The target was a glycosyl transferase family 1 domain-containing protein from Enterobacteriaceae.

Target sequence: MAFIGRIRPRSGLEELLKASSIVKTKFPELTVEIIGSGEEPYIKTLKVEYPFANFIGGLYNQEDIISATKGCPIGVYGGDAGLSTVHYMSLGLAAIVHNDLLNHMGPEPSYVRDGYNGILFERNNINDLADKICLLFGNEELTYNLRKNALKTFKELSSPSMAEKLLDIIFNKEVK

Starting sequence of the 64-residue minibinder: MSPETKREIRRLIKNHGYPPVSEAQREFEERLRKTDDPELASILREVIEELKKRKEYMIENDMQ

Predicted complex (target, then binder):
Amino acid sequence: MAFIGRIRPRSGLEELLKASSIVKTKFPELTVEIIGSGEEPYIKTLKVEYPFANFIGGLYNQEDIISATKGCPIGVYGGDAGLSTVHYMSLGLAAIVHNDLLNHMGPEPSYVRDGYNGILFERNNINDLADKICLLFGNEELTYNLRKNALKTFKELSSPSMAEKLLDIIFNKEVK
Amino acid sequence: MSPETKREIRRLIKNHGYPPVSEAQREFEERLRKTDDPELASILREVIEELKKRKEYMIENDMQ
């Protein structure tokens, strides 16, 4: 599974890694790919406590992100999420975010529809997060459908594209 | 660009993560290479600079 985002306490990566320790008791071959950066002392602490986690660092090239998430079925946020929710969907990952949708870092977690394109877990409930991860790893058909619908959701959200939106502003306001 | 248009461009850019910003920059650079209109070229350069500034900000702040 993947985490893509800023590494700080509010991102809930520690909560995700605690949940991952629980998931590994049932799925020992679980891999956790962590894409992002943050405060080095904080990351060093997490590396020591959770040696099974693969800290990749920040990636800013599309091909590198695709390569690092290859074979990952899900993208997870243990804490307050934002744009990473849409980023997971763009990669065809089922998104797992907490259910307190009005109290994230941004509006994007509200694009997760529980059981359609991702799964919601109870905010701050490490055991519920672990249960939702286990649910997906134990059910390939459910996971496949969530991933398919996540990518469909991304395609709906990305039309028009950022470039098209920028051009529309320019042609309506600056160019006759 | 007018200050109002710059503000609107920045607001739109800020609502996107690094991958769509990088992709938009690539598309704007291609359009800049193809245009003969000096007024449009100037505007495209300004937008490219805003996209580059956003990418630099995101890297400096560990954002994806």

All structures and binding effects described here were predicted by computation, and none was measured.

## Round 1: Q64T

The substitution Q64T scored below the starting design, which remained the baseline. Gln64, the binder's C-terminal residue, had rested against target Ile4, Gly5 and Tyr60 and hydrogen-bonded to the backbone of target Leu59. The variant could not be placed reliably, so its contacts were unknown, but a short, branched threonine may have lacked the reach of glutamine.

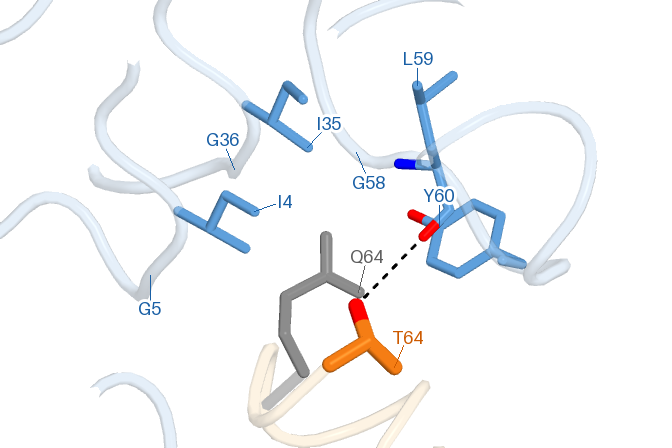
Q64T, with the old side chain in gray, the new one in orange, and target residues including Ile4, Gly5, Leu59 and Tyr60 in blue. The close-ups each come from a single predicted structure, whose polar contacts are dashed; a bond that most other predictions lack is treated as absent in the text.

## Round 2: D62E

The predicted effect of D62E was strongly negative, and the substitution was discarded. In the binder's C-terminal loop, Asp62 had lain against target Ser37 and formed a hydrogen bond with it. No dependable arrangement emerged for Glu62. Since glutamate keeps the charge and adds only a methylene group, the result suggested that this site depended on where the carboxylate sat.

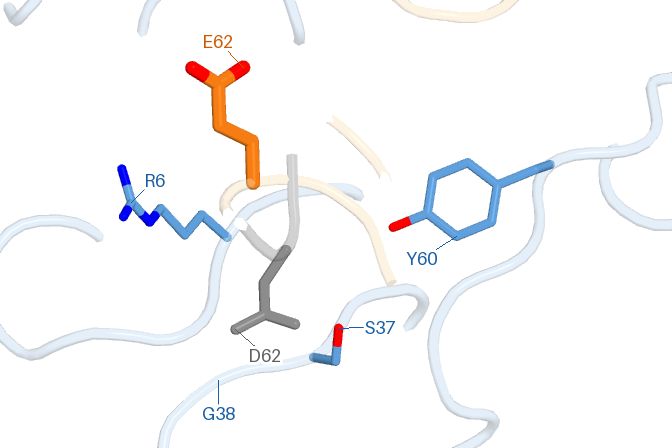
D62E overlaid on the baseline pose, with target Arg6, Ser37, Gly38 and Tyr60.

## Round 3: I13W

With I13W, the design was expected to be a weaker binder than the baseline, and isoleucine was retained. Ile13, in the binder's first helix, had made a hydrophobic contact with target Met162. The position of the tryptophan was uncertain. Although also hydrophobic, its indole ring was plausibly too bulky for the space beside the methionine.

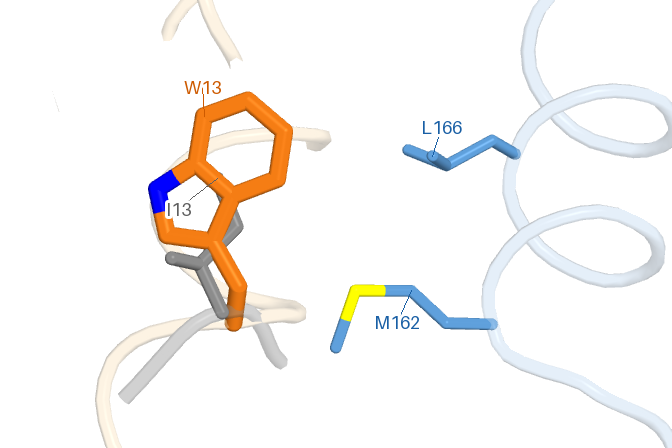
I13W beside target Met162 and Leu166.

## Round 4: Y18D

Y18D scored about level with the baseline and was not adopted. Tyr18, at the start of the binder's second helix, had leaned on target Tyr60, whereas Asp18 hydrogen-bonded to target Gln62. Elsewhere, binder Ile13 gained contact with target Leu166, and binder Pro19 with target Ser90 and Phe154, while binder Asn61 lost its backbone hydrogen bond to target Arg6. These gains and losses appeared to offset one another.

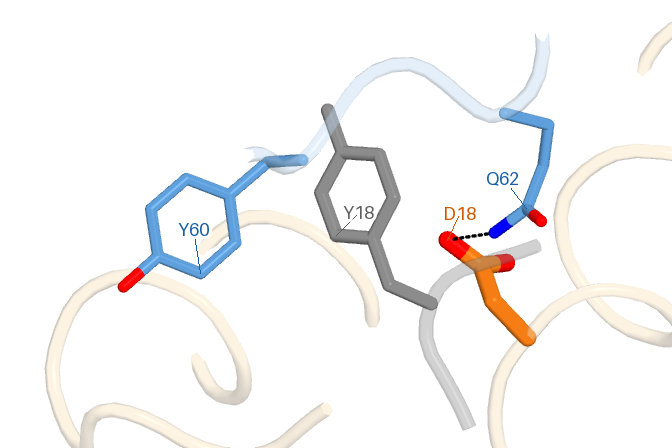
Y18D with target Tyr60 and Gln62.

## Round 5: H16R, L40V and D62L

Together, H16R, L40V and D62L scored far below the baseline, and none was kept. The binder's loop residue His16 had contacted target Met162, Leu40 in its third helix had only grazed target Phe171 and Val175, and its Asp62 had bonded to target Ser37. The new residues could not be located with confidence. A leucine side chain cannot hydrogen-bond to serine, which, with round 2, made D62L a plausible contributor, although its effect was not isolated.

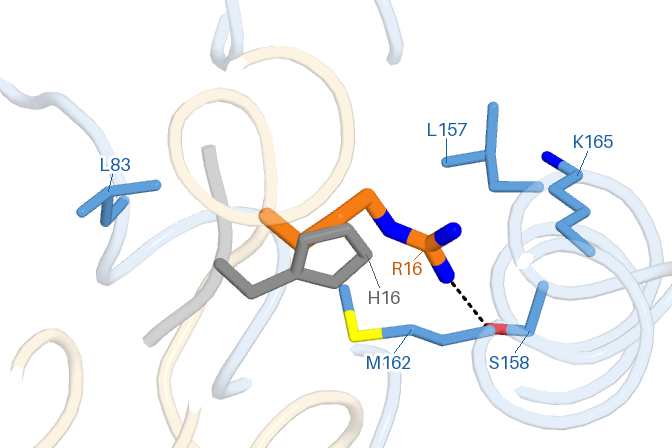
H16R among target Leu83, Leu157, Ser158, Met162 and Lys165.

## Round 6: Y18F, A24R and I43V

The combination of Y18F, A24R and I43V had a large negative predicted effect, leaving the baseline unchanged. Binder Tyr18 had met target Tyr60, binder Ala24 had sat against target Met162 and Ala163, and binder Ile43 had touched target Ile170 and Glu174. The variant's binding mode was unresolved. Arginine may have crowded the close approach of the second helix, and valine may have shortened the reach of the third, but neither effect could be separated from the loss of the tyrosine hydroxyl.

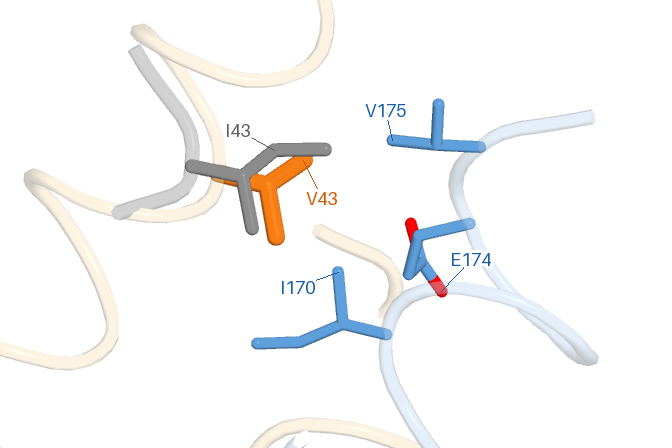
I43V near target Ile170, Glu174 and Val175.

## Round 7: N61D

N61D was expected to give a weaker binder and was set aside. Asn61, at the end of the binder's third helix, had made a backbone hydrogen bond to target Arg6, while Asp61 merely brushed target Arg8. Binder Tyr18 moved from target Tyr60 to Leu83 and Val86, and binder Ile13 gained target Leu166. Binder Pro19 and Ile59 lost target His87 and Tyr60, respectively. Because the Arg6 bond had vanished without penalty in round 4, the wider rearrangement or the added charge seemed the likelier cause.

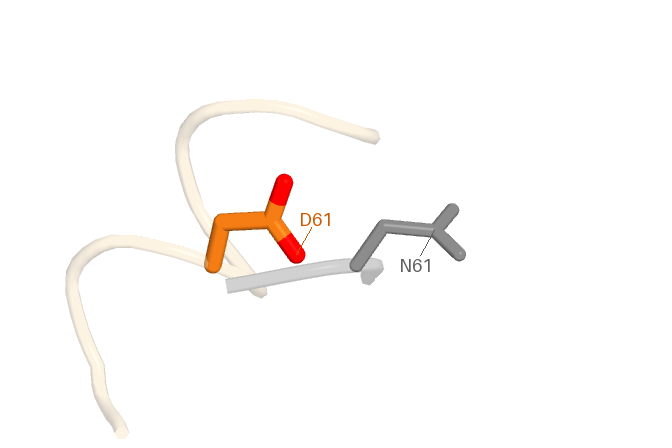
N61D, with the earlier binder overlaid on the new pose and no target residue near enough to draw.

## Round 8: Q64A

For Q64A the predicted effect was negative, so glutamine stayed. Alanine removed most of the binder side chain that had lain against target Ile4, Gly5 and Tyr60, including the amide suited to bonding with the backbone of target Leu59. No trustworthy pose was obtained, but the result agreed with round 1 in suggesting a need for a longer side chain.

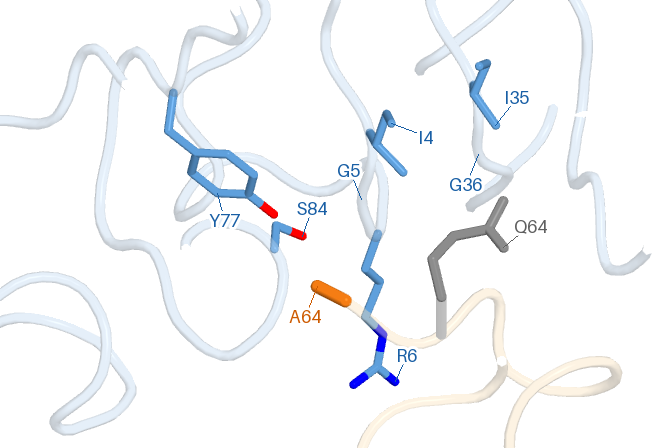
Q64A superimposed on the baseline pose, with target residues including Ile4, Gly5, Arg6 and Ile35.

## Round 9: S2N

S2N had an essentially neutral predicted effect and was not carried forward. At the binder's N-terminus, Ser2 had hydrogen-bonded to target Glu174 through both backbone and side chain, and Asn2 did the same. Either small polar residue can donate a hydrogen bond to a carboxylate, which probably explained the tolerance.

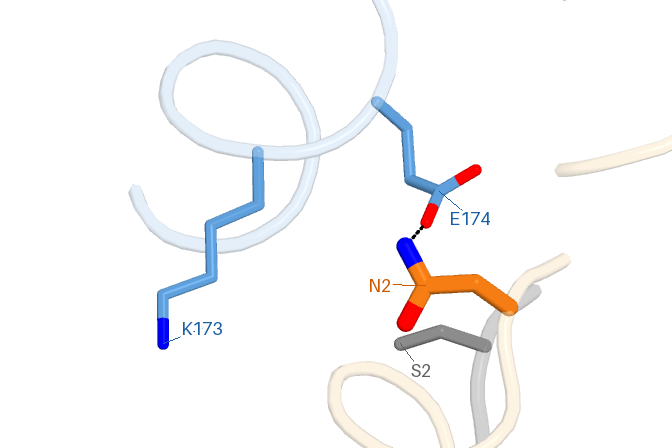
S2N next to target Lys173 and Glu174.

## Round 10: R31H

The R31H variant scored much the same as the baseline, which stood. In the binder's second helix, histidine preserved the contact that arginine had made with target Leu167, and binder Leu40 settled against target Phe171. Arg31 had shown no salt bridge to the target, so its contribution was probably packing that a histidine ring could also supply.

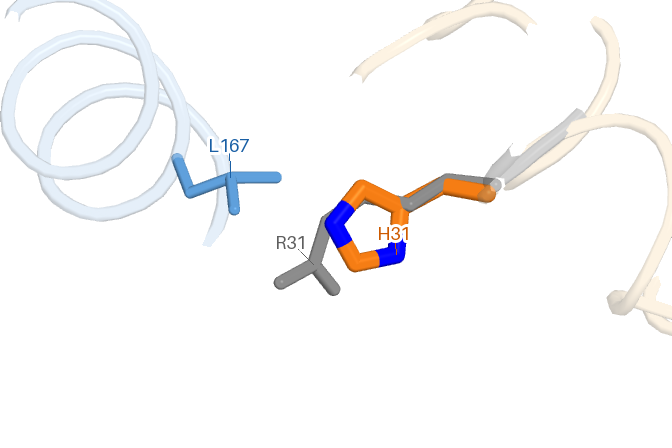
R31H alongside target Leu167.

## Round 11: Q64L

Q64L scored below the baseline and was dropped. Leucine approaches glutamine in size and might have covered target Ile4, Gly5 and Tyr60, but its side chain cannot hydrogen-bond to the target backbone at Leu59. Its actual placement remained doubtful. Taken with threonine and alanine, it suggested that binder position 64 needed length and a polar tip together.

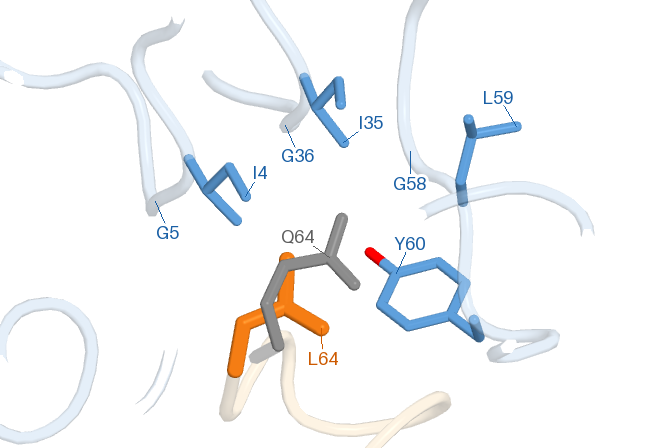
Q64L with target residues including Ile4, Gly5, Leu59 and Tyr60.

## Round 12: T5Y, N15V and L51I

A design carrying T5Y, N15V and L51I was expected to be a much weaker binder, and the baseline was kept. Thr5, in the binder's first helix, had both touched and hydrogen-bonded to target Glu174. Binder Asn15 had only skimmed target Leu83, as binder Leu51 had target Met162 and Leu166. The new contacts could not be established. Tyrosine may have disrupted the bond to Glu174, and the β-branched valine and isoleucine may have strained their helices, but no single cause was identifiable.

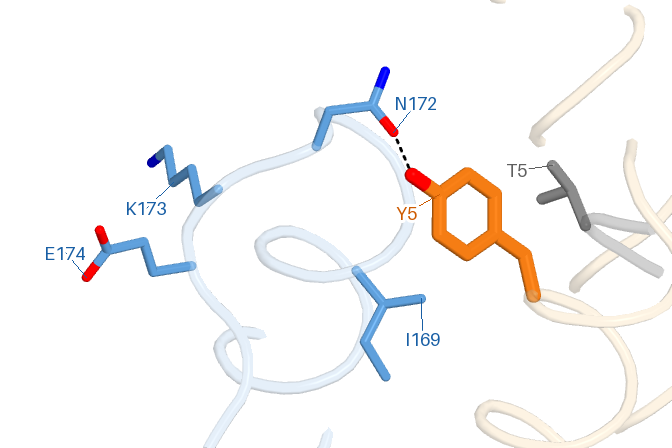
T5Y near target Ile169, Asn172, Lys173 and Glu174.

## Round 13: E27I

E27I left predicted binding about unchanged and was not retained. Glutamate and isoleucine at this position in the binder's second helix both rested on target Ala163, so the charge appeared dispensable. Binder Arg31 and Leu40 also came into contact with target Phe171, but this extra packing brought no evident benefit.

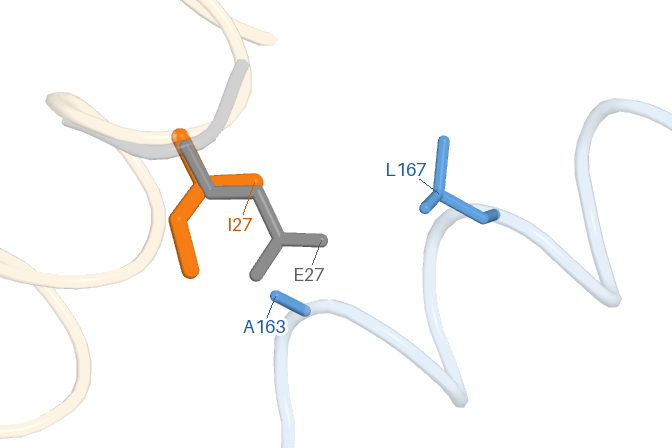
E27I with target Ala163 and Leu167.

## Round 14: P20Q

P20Q scored far above the baseline and replaced it. Pro20, early in the binder's second helix, had made only glancing contact with target Met162, and Gln20 was similarly peripheral to target Phe154 and Met162. The contacts therefore did not explain the gain. One possibility was that removing a proline directly after binder Pro19 relaxed the backbone and let the helix sit more favorably.

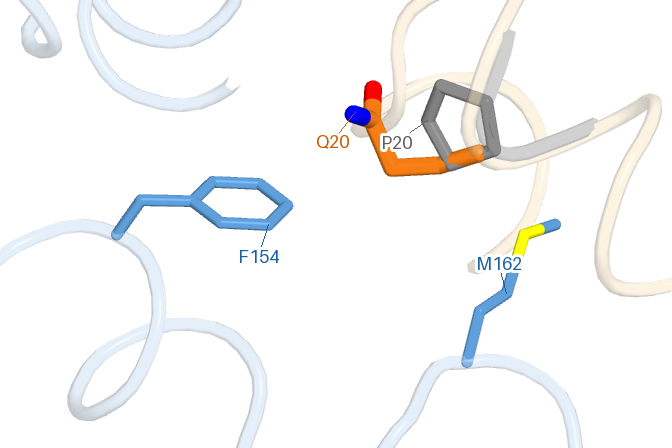
P20Q beside target Phe154 and Met162.

## Round 15: T5F, I9Y and F28E

Added to the baseline that now carried Gln20, T5F, I9Y and F28E had a strongly negative predicted effect and were rejected. Binder Thr5 had bonded to target Glu174, binder Ile9 had met target Leu166, and binder Phe28 had covered target Ala163, Leu166, Leu167 and Ile170. No reliable complex was obtained. Burying a glutamate against that hydrophobic patch would probably be costly, although the lost hydroxyl at position 5 and the added bulk at position 9 could also have contributed.

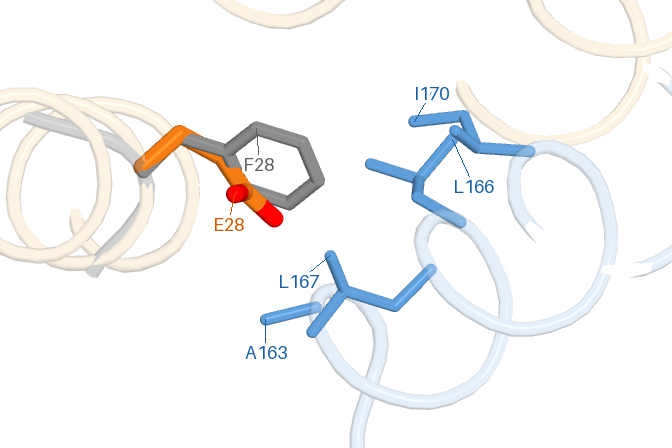
F28E overlaid on the baseline pose, with target Ala163, Leu166, Leu167 and Ile170.

## Round 16: M63E

The M63E variant was expected to be a weaker binder and did not displace the baseline. Met63, in the binder's C-terminal loop, had formed a backbone hydrogen bond to target Tyr60, and Glu63 preserved it, so the contacts offered no explanation. An extra negative charge beside binder Asp62 may have been unfavorable in this particular sequence background.

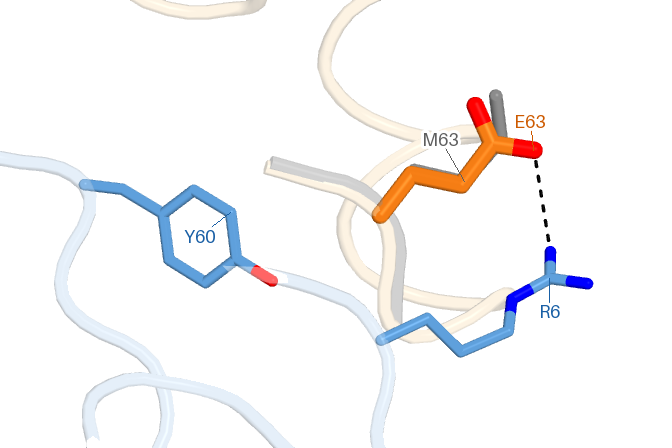
M63E with target Arg6 and Tyr60.

## Round 17: E39V

The predicted effect of E39V was negligible, and glutamate was retained. Neither residue at this position in the binder's third helix made persistent contact with the target. That was consistent with a site outside the interface, where even exchanging a charged side chain for a hydrophobic one mattered little.

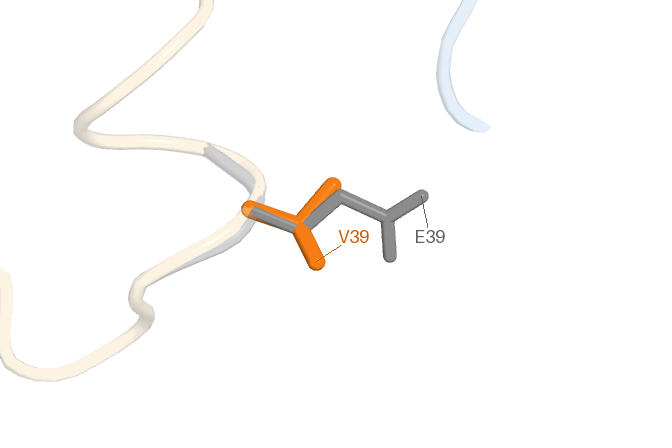
E39V, with no target residue close enough to be shown.

## Round 18: A24E, E27S and D62E

With A24E, E27S and D62E, the design scored far below the baseline and was discarded. Binder Ala24 had fitted against target Met162 and Ala163, binder Glu27 against target Ala163, and binder Asp62 against target Ser37. The variant's geometry was uncertain. D62E had been strongly unfavorable alone in round 2 and may have sufficed here. Crowding at position 24 would also have fitted round 6, but that position was never changed on its own.

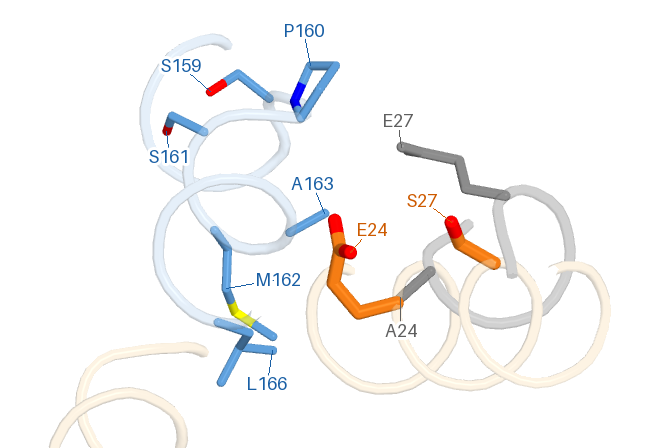
A24E and E27S with target residues including Ser161, Met162, Ala163 and Leu166.

## Round 19: G17T, V21T and M63E

The joint predicted effect of G17T, V21T and M63E was strongly positive, and all three entered the baseline. In the loop before the binder's second helix, Gly17 had scarcely reached target Leu83, whereas Thr17 lay against target Val86 and His87. Binder Thr21 kept the contact of the similarly shaped valine with target Met162, and binder Glu63 kept the backbone bond to target Tyr60. Binder Pro19 and Asp62 gained contact with target Gln62 and Arg6, respectively, and binder Gln64 gained a backbone hydrogen bond to target His87.

Threonine at position 17 may have added packing surface while stiffening the loop, but no variant isolated it. Because M63E alone had been unfavorable, it was either outweighed by the threonines or behaved differently in their presence.

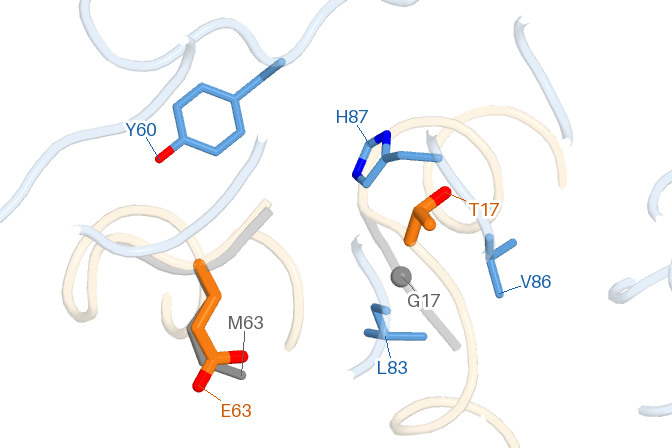
G17T and M63E with target Tyr60, Leu83, Val86 and His87.

## The final design and the target's preferences

The best design overall came from round 19. It carried G17T, P20Q, V21T and M63E, scored far above the starting design, and had a confidently predicted interface.

Final sequence: MSPETKREIRRLIKNHTYPQTSEAQREFEERLRKTDDPELASILREVIEELKKRKEYMIENDEQ

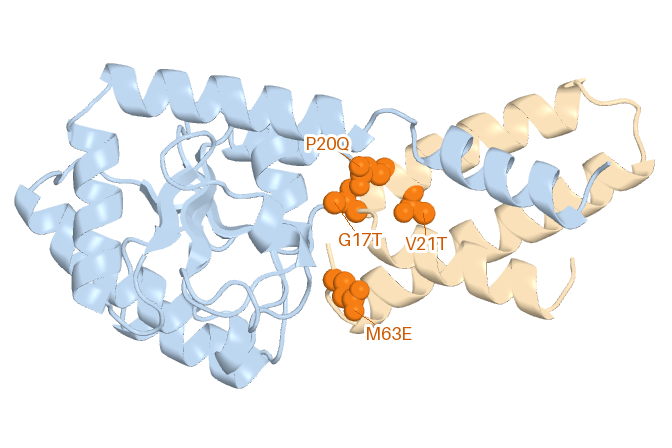
The whole final complex, with the target in pale blue, the binder in pale orange, and the side chains that differ from the start as orange spheres.

The predictions favored a hydrophobic binder face along the target helix from Met162 to Phe171. Binder Ile9, Leu12, Ile13, Ala24, Phe28, Leu40, Ile43 and Val47 supplied it. Tryptophan was unfavorable at position 13, and large charged residues at 24 or a charge at 28 appeared best avoided, although those were tested only in combinations. At the polar end of the same target helix, binder Ser2 and Thr5 hydrogen-bonded to target Glu174, and binder Glu8 formed a salt bridge with target Lys173.

The clearest predicted requirements lay in the binder's tail. Position 62 favored aspartate against target Ser37, with even glutamate heavily penalized. Position 64 favored the long, polar glutamine against target Ile4, Gly5, Tyr60 and His87 over shorter or purely hydrophobic residues. Glutamate at binder position 63 had no support as a lone substitution, and aspartate at 61 was unfavorable, while positions 2, 18, 27, 31 and 39 tolerated the single changes tried.

Both large gains involved the region where the binder's second helix began. There the predictions favored glutamine over proline at position 20 and, as part of a combined change, threonines at 17 and 21, the former facing target Val86 and His87 and the latter target Met162.